Minibinder design against a gammaproteobacterial Fis family transcriptional regulator

The starting design is a 92-residue minibinder that has no reliably predicted position on its target, a Fis family transcriptional regulator from Gammaproteobacteria.

Target sequence, possibly a single domain of the protein: MKKTHKKIDNQLRQALTNACEEIKDNIEEFAWLTHQVNFEQFPQSLRVSCYFSNSSSLLDATNSGTCAAIGQIIKVHLSKIAITKFDDSKQITFNSED

Starting binder sequence: MDLSLEDLGNYSSGFYAAKDFYIAFTFSEEELKEAKRESLDDYLNELFEKAENGEFEEDDDLYIYPADLSPEQREKRLRRILKEIEELIENQ

Backbone model:
Amino acid sequence: MKKTHKKIDNQLRQALTNACEEIKDNIEEFAWLTHQVNFEQFPQSLRVSCYFSNSSSLLDATNSGTCAAIGQIIKVHLSKIAITKFDDSKQITFNSED
Amino acid sequence: MDLSLEDLGNYSSGFYAAKDFYIAFTFSEEELKEAKRESLDDYLNELFEKAENGEFEEDDDLYIYPADLSPEQREKRLRRILKEIEELIENQ
């Protein structure tokens, strides 16, 4: 990995760690998230997958606006590391473990 | 997985479970070349073992918590990360 990609990767990991902690503090049914990125097409290749423990929790979060709130939390934390071209409607998915 | 080592060198993934632990994987070309293994699974399992033993430094390519996932849960989530990276490559 190029040194510039490693720096961005470290910043991204810290930002998503902080986002995840904020989400868990406010949204009990949230379980975990993942990200994937290809640094040759950054930041549009960045994908964040959020998981709820079961389909019922996912449906409730979708209908209550909780998923939108999660997306906003992630977007704010990414903006703190200068990732401002992140489209949460296209680059975040919400899933269930079941 | 049928990804080349060069393709993996451009990808990064991470798993985040707040409150307890975080796992991040970074696929550096140097780490993959050093492993010299035909199986990516073996390489990732070695990274997990290093993290469980506290052998990673703060600025390493991999940051892992250990304690609250069973080996089976870790393997399942590792497999999902690999699948998501593979899908990212295919959808470019």
């Amino acid at each position: 990995m190029k040194k510039t990609h490693k720096k961005i990767d470290n910043q991204l990991r810290q930002a998503l760690t902080n986002a995840c902690e904020e989400i868990k503090d406010n949204i009990e049914e949230f379980a975990w998230l993942t990200h994937q990125v290809n640094f040759e097409q950054f930041p549009q290749s960045l994908r964040v997958s959020c998981y709820f423990s079961n389909s019922s929790s996912l449906l409730d979060a979708t209908n209550s606006g909780t998923c939108a709130a999660i997306g906003q939390i992630i977007k704010v934390h990414l903006s703190k590391i200068a990732i401002t071209k992140f489209d949460d409607s296209k680059q975040i998915t919400f899933n269930s473990e079941d | 997985m049928d990804l080349s080592l060069e393709d993996l060198g451009n990808y990064s993934s991470g798993f985040y479970a707040a409150k307890d632990f975080y796992i991040a994987f970074t696929f550096s070309e140097e780490e993959l070349k050093e492993a010299k293994r035909e199986s990516l699974d073996d390489y990732l399992n070695e990274l997990f073992e290093k993290a469980e033993n506290g052998e990673f430094e703060e600025d390493d390519d991999l940051y892992i918590y250990p304690a609250d996932l069973s080996p089976e849960q870790r393997e399942k989530r590792l497999r999902r990360i690999l699948k998501e990276i593979e899908e990212l490559i295919e959808n470019q």

Nothing here is measured in a lab: the structures and the effects of each change are all computed predictions. Every substitution is in the binder, and each trial is built on and compared with the best design so far, called the reference.

Trial 1. Ala18Gly + Arg80Val is expected to give a stronger binder than the start. The binder now settles into a defined position. Val80, in its fourth helix, packs against target Trp32 and Tyr51, while Gly18, in its first strand, just grazes target Cys20, Glu21 and Lys24. A compact hydrophobic valine plausibly suits the aromatic pair better than a long, charged arginine, although either substitution could be responsible. This design becomes the reference.

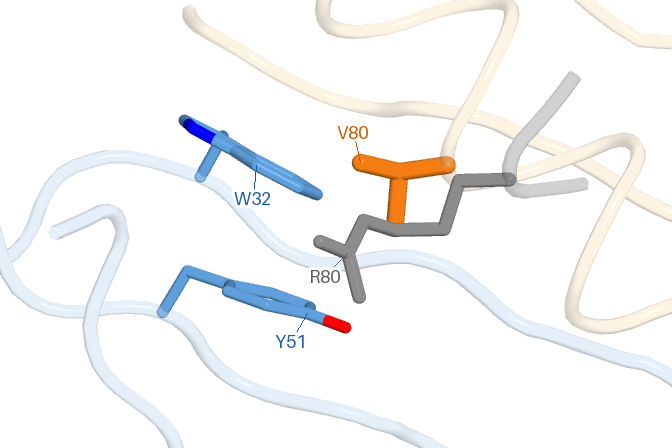
Arg80Val beside target Trp32 and Tyr51, with the old side chain in gray, the new one in orange and target residues in blue. Dashes in these pictures mark polar contacts in a single prediction; the text counts only contacts that most of the models share.

Trial 2. With Gly9Ser + Ser13Val, predicted binding is stronger. Ser9, in the binder's first helix, brushes target Met1, where glycine had no stable contact. Val13, in the first strand, gives up the serine's hydrogen bond to the backbone of target His35 and only skims His35 and Gln36. Binder Glu84 also stops packing on target Gln36. These contacts do not explain the gain, though valine's preference for strands may contribute. Both substitutions are carried forward.

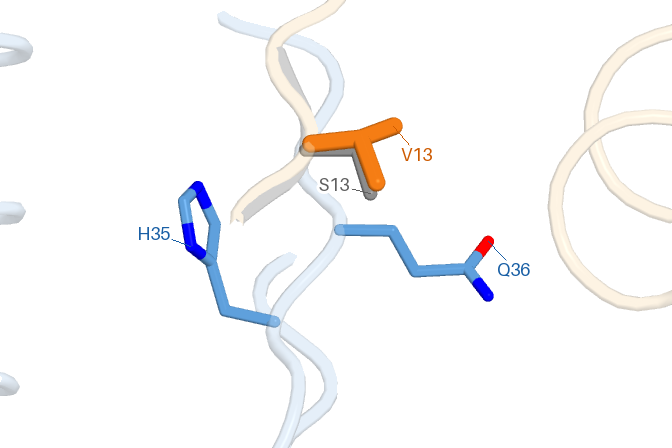
Ser13Val next to target His35 and Gln36.

Trial 3. Tyr16Glu + Ala67Lys is expected to hurt. The model can no longer place the binder with confidence. In the reference, Tyr16 of the first strand lies against target Arg13, Leu16, Thr17, Cys20, Leu33 and His35, hydrogen bonds to His35 and pairs backbones with Leu33. Loop residue Ala67 makes no lasting contact. Putting a charge into the largely nonpolar site around the tyrosine is the likelier cause. The reference is unchanged.

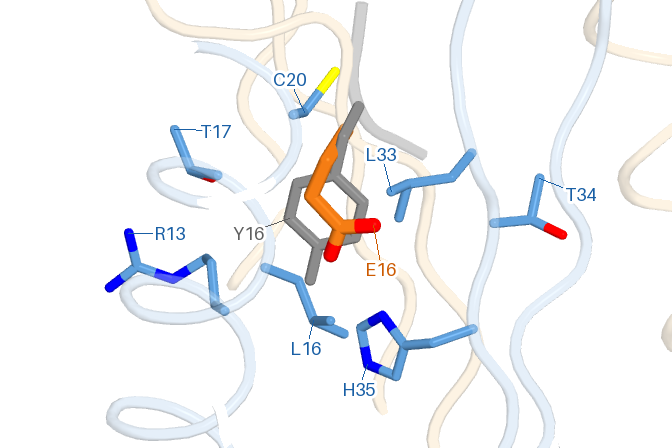
Tyr16Glu among target Arg13, Leu16, Thr17, Cys20, Leu33 and His35.

Trial 4. Predicted binding is weaker for Tyr11Glu + Tyr16Asn + Leu88Asn. Binder Asn16 keeps the backbone pairing and hydrogen bonds to target Thr17, but packs only on Thr17 and Leu33. Binder Ser12 and Gly14 each lose a hydrogen bond to target His35. Glu11, in the first strand, retains the tyrosine's contacts with target Asn38 and adds a bond to Gln36, which Asn88 in the fourth helix also packs against. The added polar contacts apparently cannot replace the lost nonpolar packing, and nothing is kept.

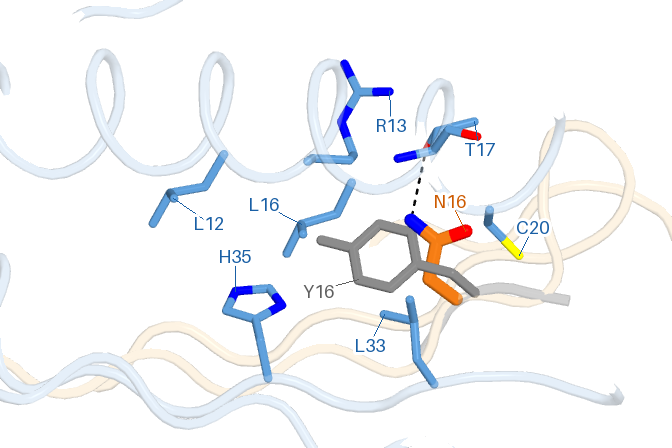
Tyr16Asn with target Arg13, Leu16, Thr17, Cys20, Leu33 and His35.

Trial 5. Tyr16His + Glu84Lys is expected to make a weaker binder. Binder His16 preserves much of the tyrosine's packing and hydrogen bonds to target Thr17 and His35, though binder Ser12 and Gly14 again each lose a bond to His35. In the fourth helix, Glu84 bonded to target Thr34, Ser49 and Tyr51; lysine keeps Ser49 and turns to Gln36. The more polar ring at 16 or the reversed charge at 84 could be the cause. The reference stands.

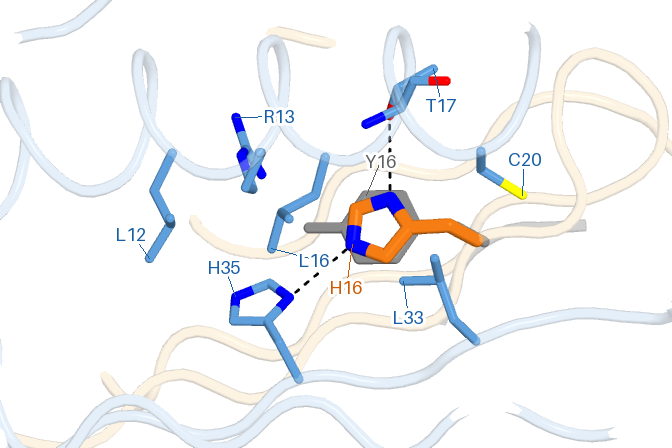
Tyr16His facing target Arg13, Leu16, Thr17, Cys20, Leu33 and His35.

Trial 6. Gly14Ser + Lys19Met weakens predicted binding. Binder Ser14, in the first strand, still pairs backbones with target His35 and now packs on it, but the glycine's additional bond to His35 disappears, as does the one from binder Ser12. Loop residue Met19 packs on target Glu21 as lysine did, without the complementary charge. Crowding at 14 and the missing charge are both plausible costs, and both substitutions are dropped.

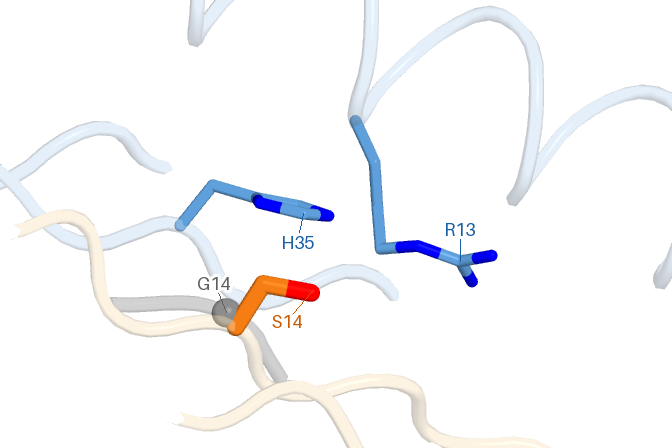
Gly14Ser near target Arg13 and His35.

Trial 7. Val13His + Ala17Trp + Glu84Gly is expected to hurt. In the binder's first strand, His13 packs on target Gln36, and Trp17 packs on target Trp32, which alanine only approached. Gly84 forfeits the glutamate's bonds to target Thr34, Ser49 and Tyr51, and binder Ser12 loses its bond to target His35. The extra bulk does not seem to offset the emptied site at 84, where glycine may also loosen the helix. The reference stays.

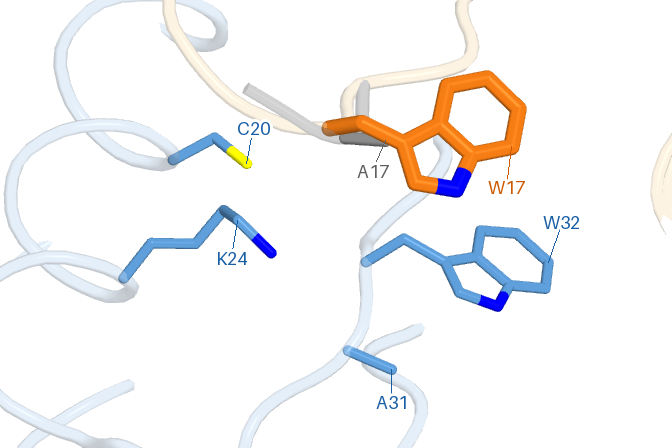
Ala17Trp beside target Cys20, Lys24, Ala31 and Trp32.

Trial 8. For Ser12Leu + Glu84His, predicted binding is much weaker. No dependable binding arrangement remains. In the reference, Ser12 of the first strand hydrogen bonds to target Asp9 and His35, pairs backbones with Val37 and packs on Phe39. Leucine has no hydroxyl and may be too large here, while histidine may not reproduce the bonds of binder Glu84. Neither is adopted.

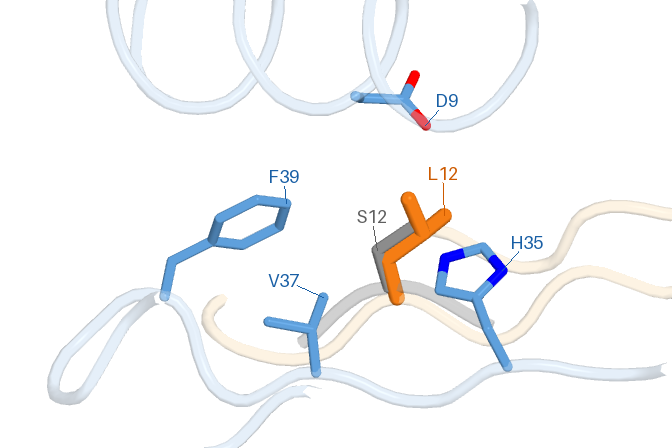
Ser12Leu among target Asp9, His35, Val37 and Phe39.

Trial 9. Tyr11Met + Tyr16His + Tyr22Trp is expected to give a weaker binder. Binder Met11 packs on target Asn38 but no longer hydrogen bonds to it. His16 repeats its contacts from trial 5, with the same losses at binder Ser12 and Gly14. Trp22, in the second strand, rests on target Arg13 as tyrosine did. The recurring pattern casts suspicion on His16 without isolating it, and the reference is retained.

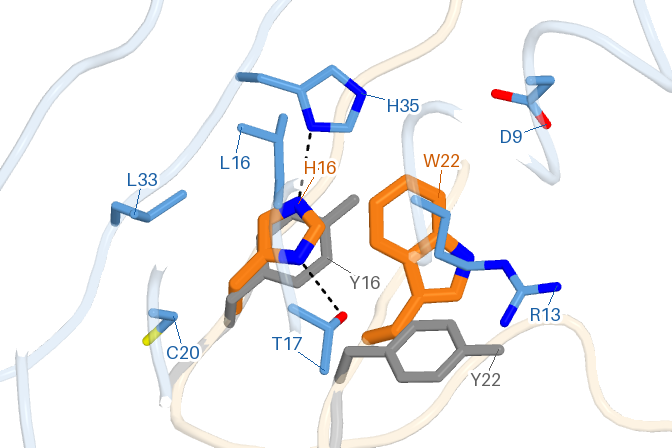
Tyr16His and Tyr22Trp with target Asp9, Arg13, Leu16, Thr17, Cys20, Leu33 and His35.

Trial 10. Asn10Glu + Tyr22Ala leaves predicted binding about the same. Glu10, in the binder's first helix, keeps the hydrogen bond to target His5 and the backbone pairing with Phe39, and trades packing on Glu40 for contacts with Met1 and Lys2. Binder Ala22 no longer reaches target Arg13. Either that contact matters little or the two changes cancel. The reference does not change.

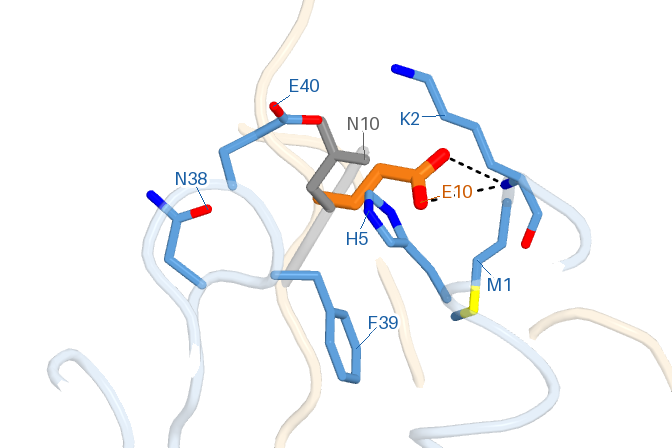
Asn10Glu near target Met1, Lys2, His5, Phe39 and Glu40.

Trial 11. Val13Ser + Tyr22Ser + Arg77Met is expected to hurt. Binder Ser13 restores the hydrogen bond to the backbone of target His35, while Ser22 leaves target Arg13 and barely reaches Thr17. In the fourth helix, Met77 loses the arginine's packing on target Trp32 and its salt bridge to Glu97. Binder Lys76 moves onto Trp32, and Val80 slips off target Tyr51. Together with trial 2, this hints that valine suits position 13 better than serine. None of the three is kept.

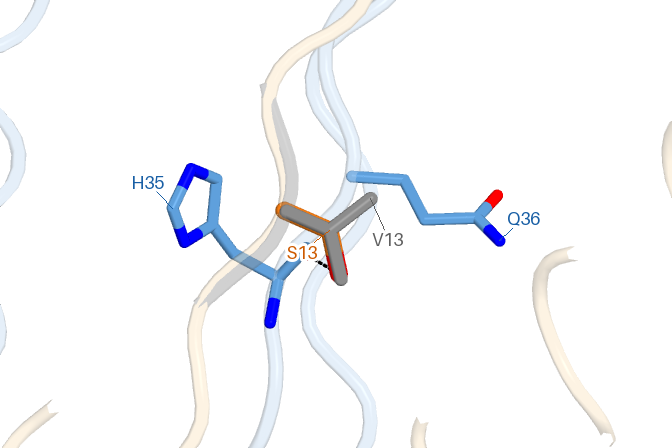
Val13Ser next to target His35 and Gln36.

Trial 12. Predicted binding is weaker with Ser12Thr + Tyr63Ser. Binder Thr12 holds on to target Asp9 and Val37 but loses the serine's contacts with His35 and Phe39. Ser63, in the third strand, gives up the tyrosine's packing on target Arg13. Even one added methyl group may be awkward at 12, although the loss at 63 could also matter. The reference stands.

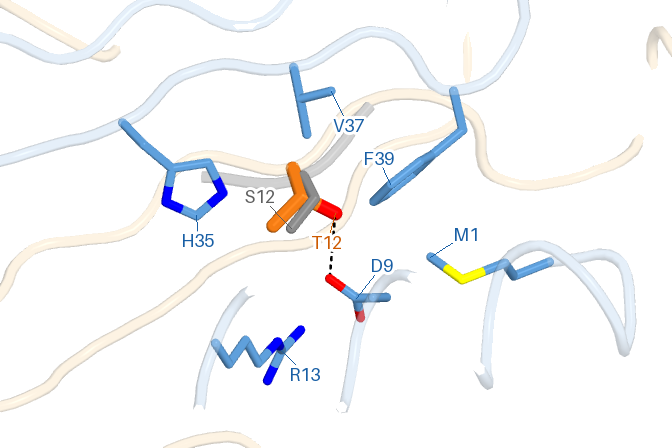
Ser12Thr among target Asp9, His35, Val37 and Phe39.

Trial 13. Asn10Tyr + Ser12Ile + Ala24Tyr is expected to produce a weaker binder. Binder Tyr10 packs on target Lys2 but loses the bond to His5 and the backbone pairing with Phe39. Ile12 packs on target Asp9 and Phe39 without serine's side-chain hydrogen bonds. Tyr24, in the second strand, stays on target Arg13 and adds a bond to Asp9, which apparently does not compensate. The results so far suggest that position 12 needs a small polar residue. All three are discarded.

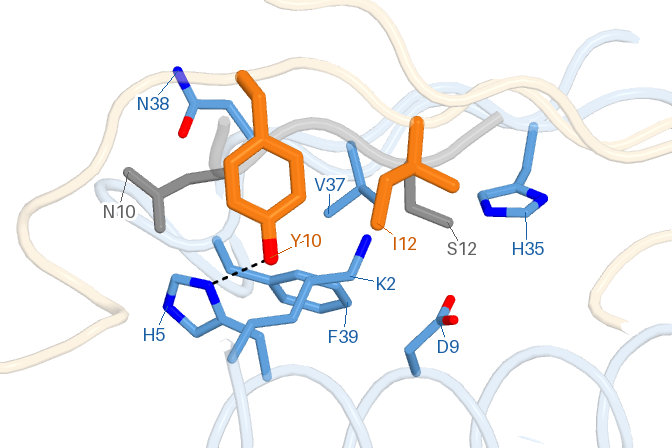
Ser12Ile and Asn10Tyr with target Lys2, His5, Asp9, His35, Val37 and Phe39.

Trial 14. Glu46Asp + Arg77Met + Glu84Ile is expected to help. Binder Ile84 replaces the glutamate's hydrogen bonds with packing on target Thr34 and Gln36. Met77 again loses target Trp32 and Glu97, and Val80 leaves target Tyr51. Position 46, in the third helix, stays clear of the interface. Ile84 is the likeliest contributor: it may cover this strand surface without the cost of burying a charge, where lysine, glycine and histidine offered no comparable aliphatic packing. All three enter the reference.

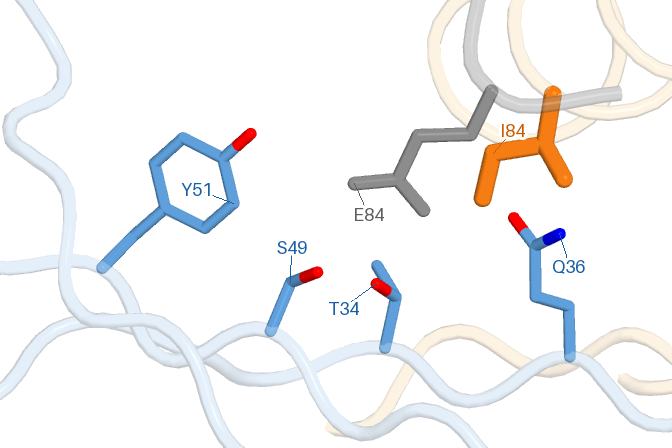
Glu84Ile against target Thr34, Gln36, Ser49 and Tyr51.

Trial 15. With Phe15Ala + Tyr16Ile, predicted binding is much stronger. Binder Ile16 packs on target Leu16, Thr17, Cys20 and Leu33 and keeps the backbone pairing, while letting go of Arg13 and His35. Ala15, beside it in the first strand, still packs on target Trp32. Binder Asn10 gains contacts with target Lys2 and His5, and the backbone of Ala17 bonds to target Lys24. Binder Ser12 and Gly14 each lose a bond to His35, so those bonds look dispensable, and binder Tyr63 leaves Arg13. Smaller nonpolar side chains may let the strand seat better, though the credit cannot be divided. This design becomes the reference.

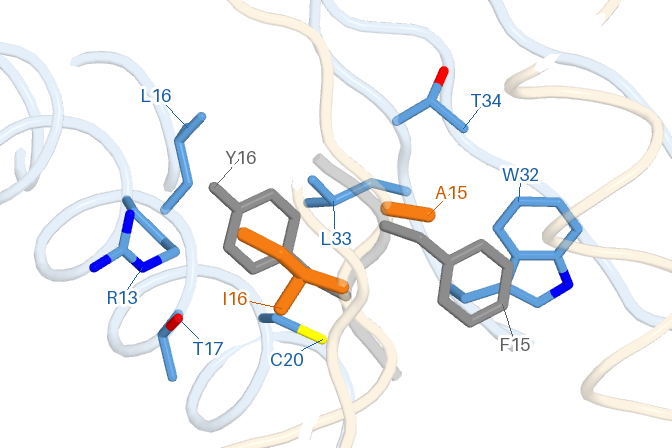
Tyr16Ile and Phe15Ala with target Leu16, Thr17, Cys20, Trp32 and Leu33.

Trial 16. Ala15Tyr + Glu29Ala is expected to make a much weaker binder. Binder Tyr15 packs on target Trp32 and Thr34, while Ala29, in the second helix, loses the glutamate's contact with target Lys2. Binder Asn10 loses its new contacts with target Lys2 and His5, and Phe27 its backbone pairing with target Met1. Added packing by binder Tyr63, Lys76 and Ile84 does not make up for this. A ring at 15 may displace the strand, or removing Glu29 may release the target's N-terminus. Neither change is kept.

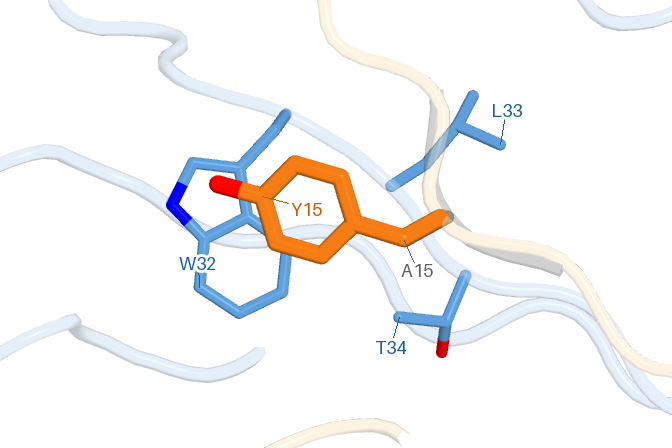
Ala15Tyr beside target Trp32, Leu33 and Thr34.

Trial 17. Tyr11Phe + Lys83Glu is expected to hurt. Binder Phe11 still packs on target Asn38 but loses the hydrogen bond to it and the packing on Val37. Binder Asn10 and Phe27 lose the same contacts with the target's N-terminus as in trial 16. Position 83, in the fourth helix, has no stable contact either way, so the missing hydroxyl is the more direct explanation, though the charge reversal may act indirectly. The reference is unchanged.

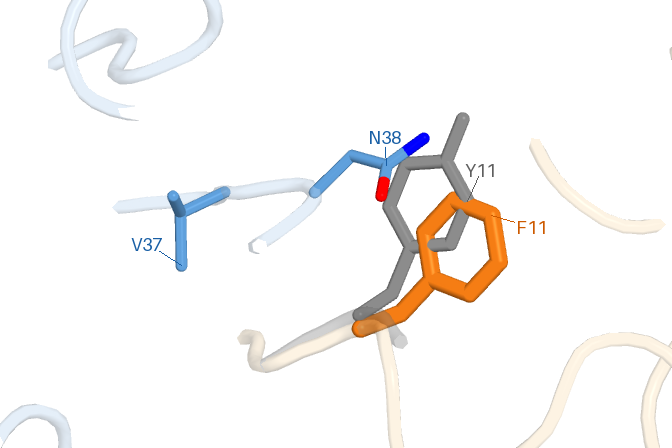
Tyr11Phe next to target Val37 and Asn38.

The best design overall comes from trial 15. It has a confidently modelled interface and is expected to be a much stronger binder than the start. It carries Gly9Ser + Ser13Val + Phe15Ala + Tyr16Ile + Ala18Gly + Glu46Asp + Arg77Met + Arg80Val + Glu84Ile.

Final binder sequence: MDLSLEDLSNYSVGAIAGKDFYIAFTFSEEELKEAKRESLDDYLNDLFEKAENGEFEEDDDLYIYPADLSPEQREKMLRVILKIIEELIENQ

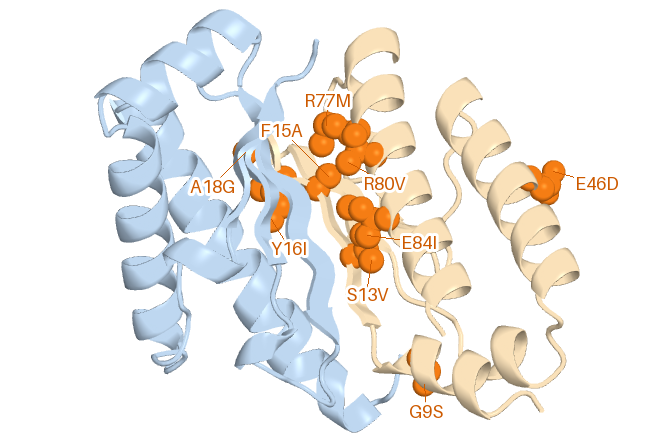
The whole final complex, with the target in pale blue, the binder in pale orange and side chains that differ from the start as orange spheres.

For this target, the predictions favor a binder that extends its sheet, with the backbones of binder residues 10, 12, 14 and 16 paired to target Phe39, Val37, His35 and Leu33. Along that stretch they favor an aliphatic isoleucine at 16 against target Leu16, Thr17, Cys20 and Leu33, a small alanine at 15 by target Trp32, glycine at 14 and valine at 13. Serine at 12 and tyrosine at 11 supply hydrogen bonds to target Asp9 and Asn38, respectively.

In the fourth helix, the favored side chains are hydrophobic: Val80 on target Trp32 and Tyr51, and Ile84 on target Gln36, with Met77 also reaching Trp32 in the final model. At the edges, binder Asn10, Thr26, Phe27 and Glu29 hold the target's N-terminus, and binder Lys19 and Lys76 meet target Glu21 and Glu97.

The predictions disfavor polar or charged replacements at 16, anything larger than serine at 12, an aromatic ring at 15 and replacement of Tyr11. Since every trial combines substitutions, these preferences are inferences, best supported at 12 and 16, where several alternatives point the same way.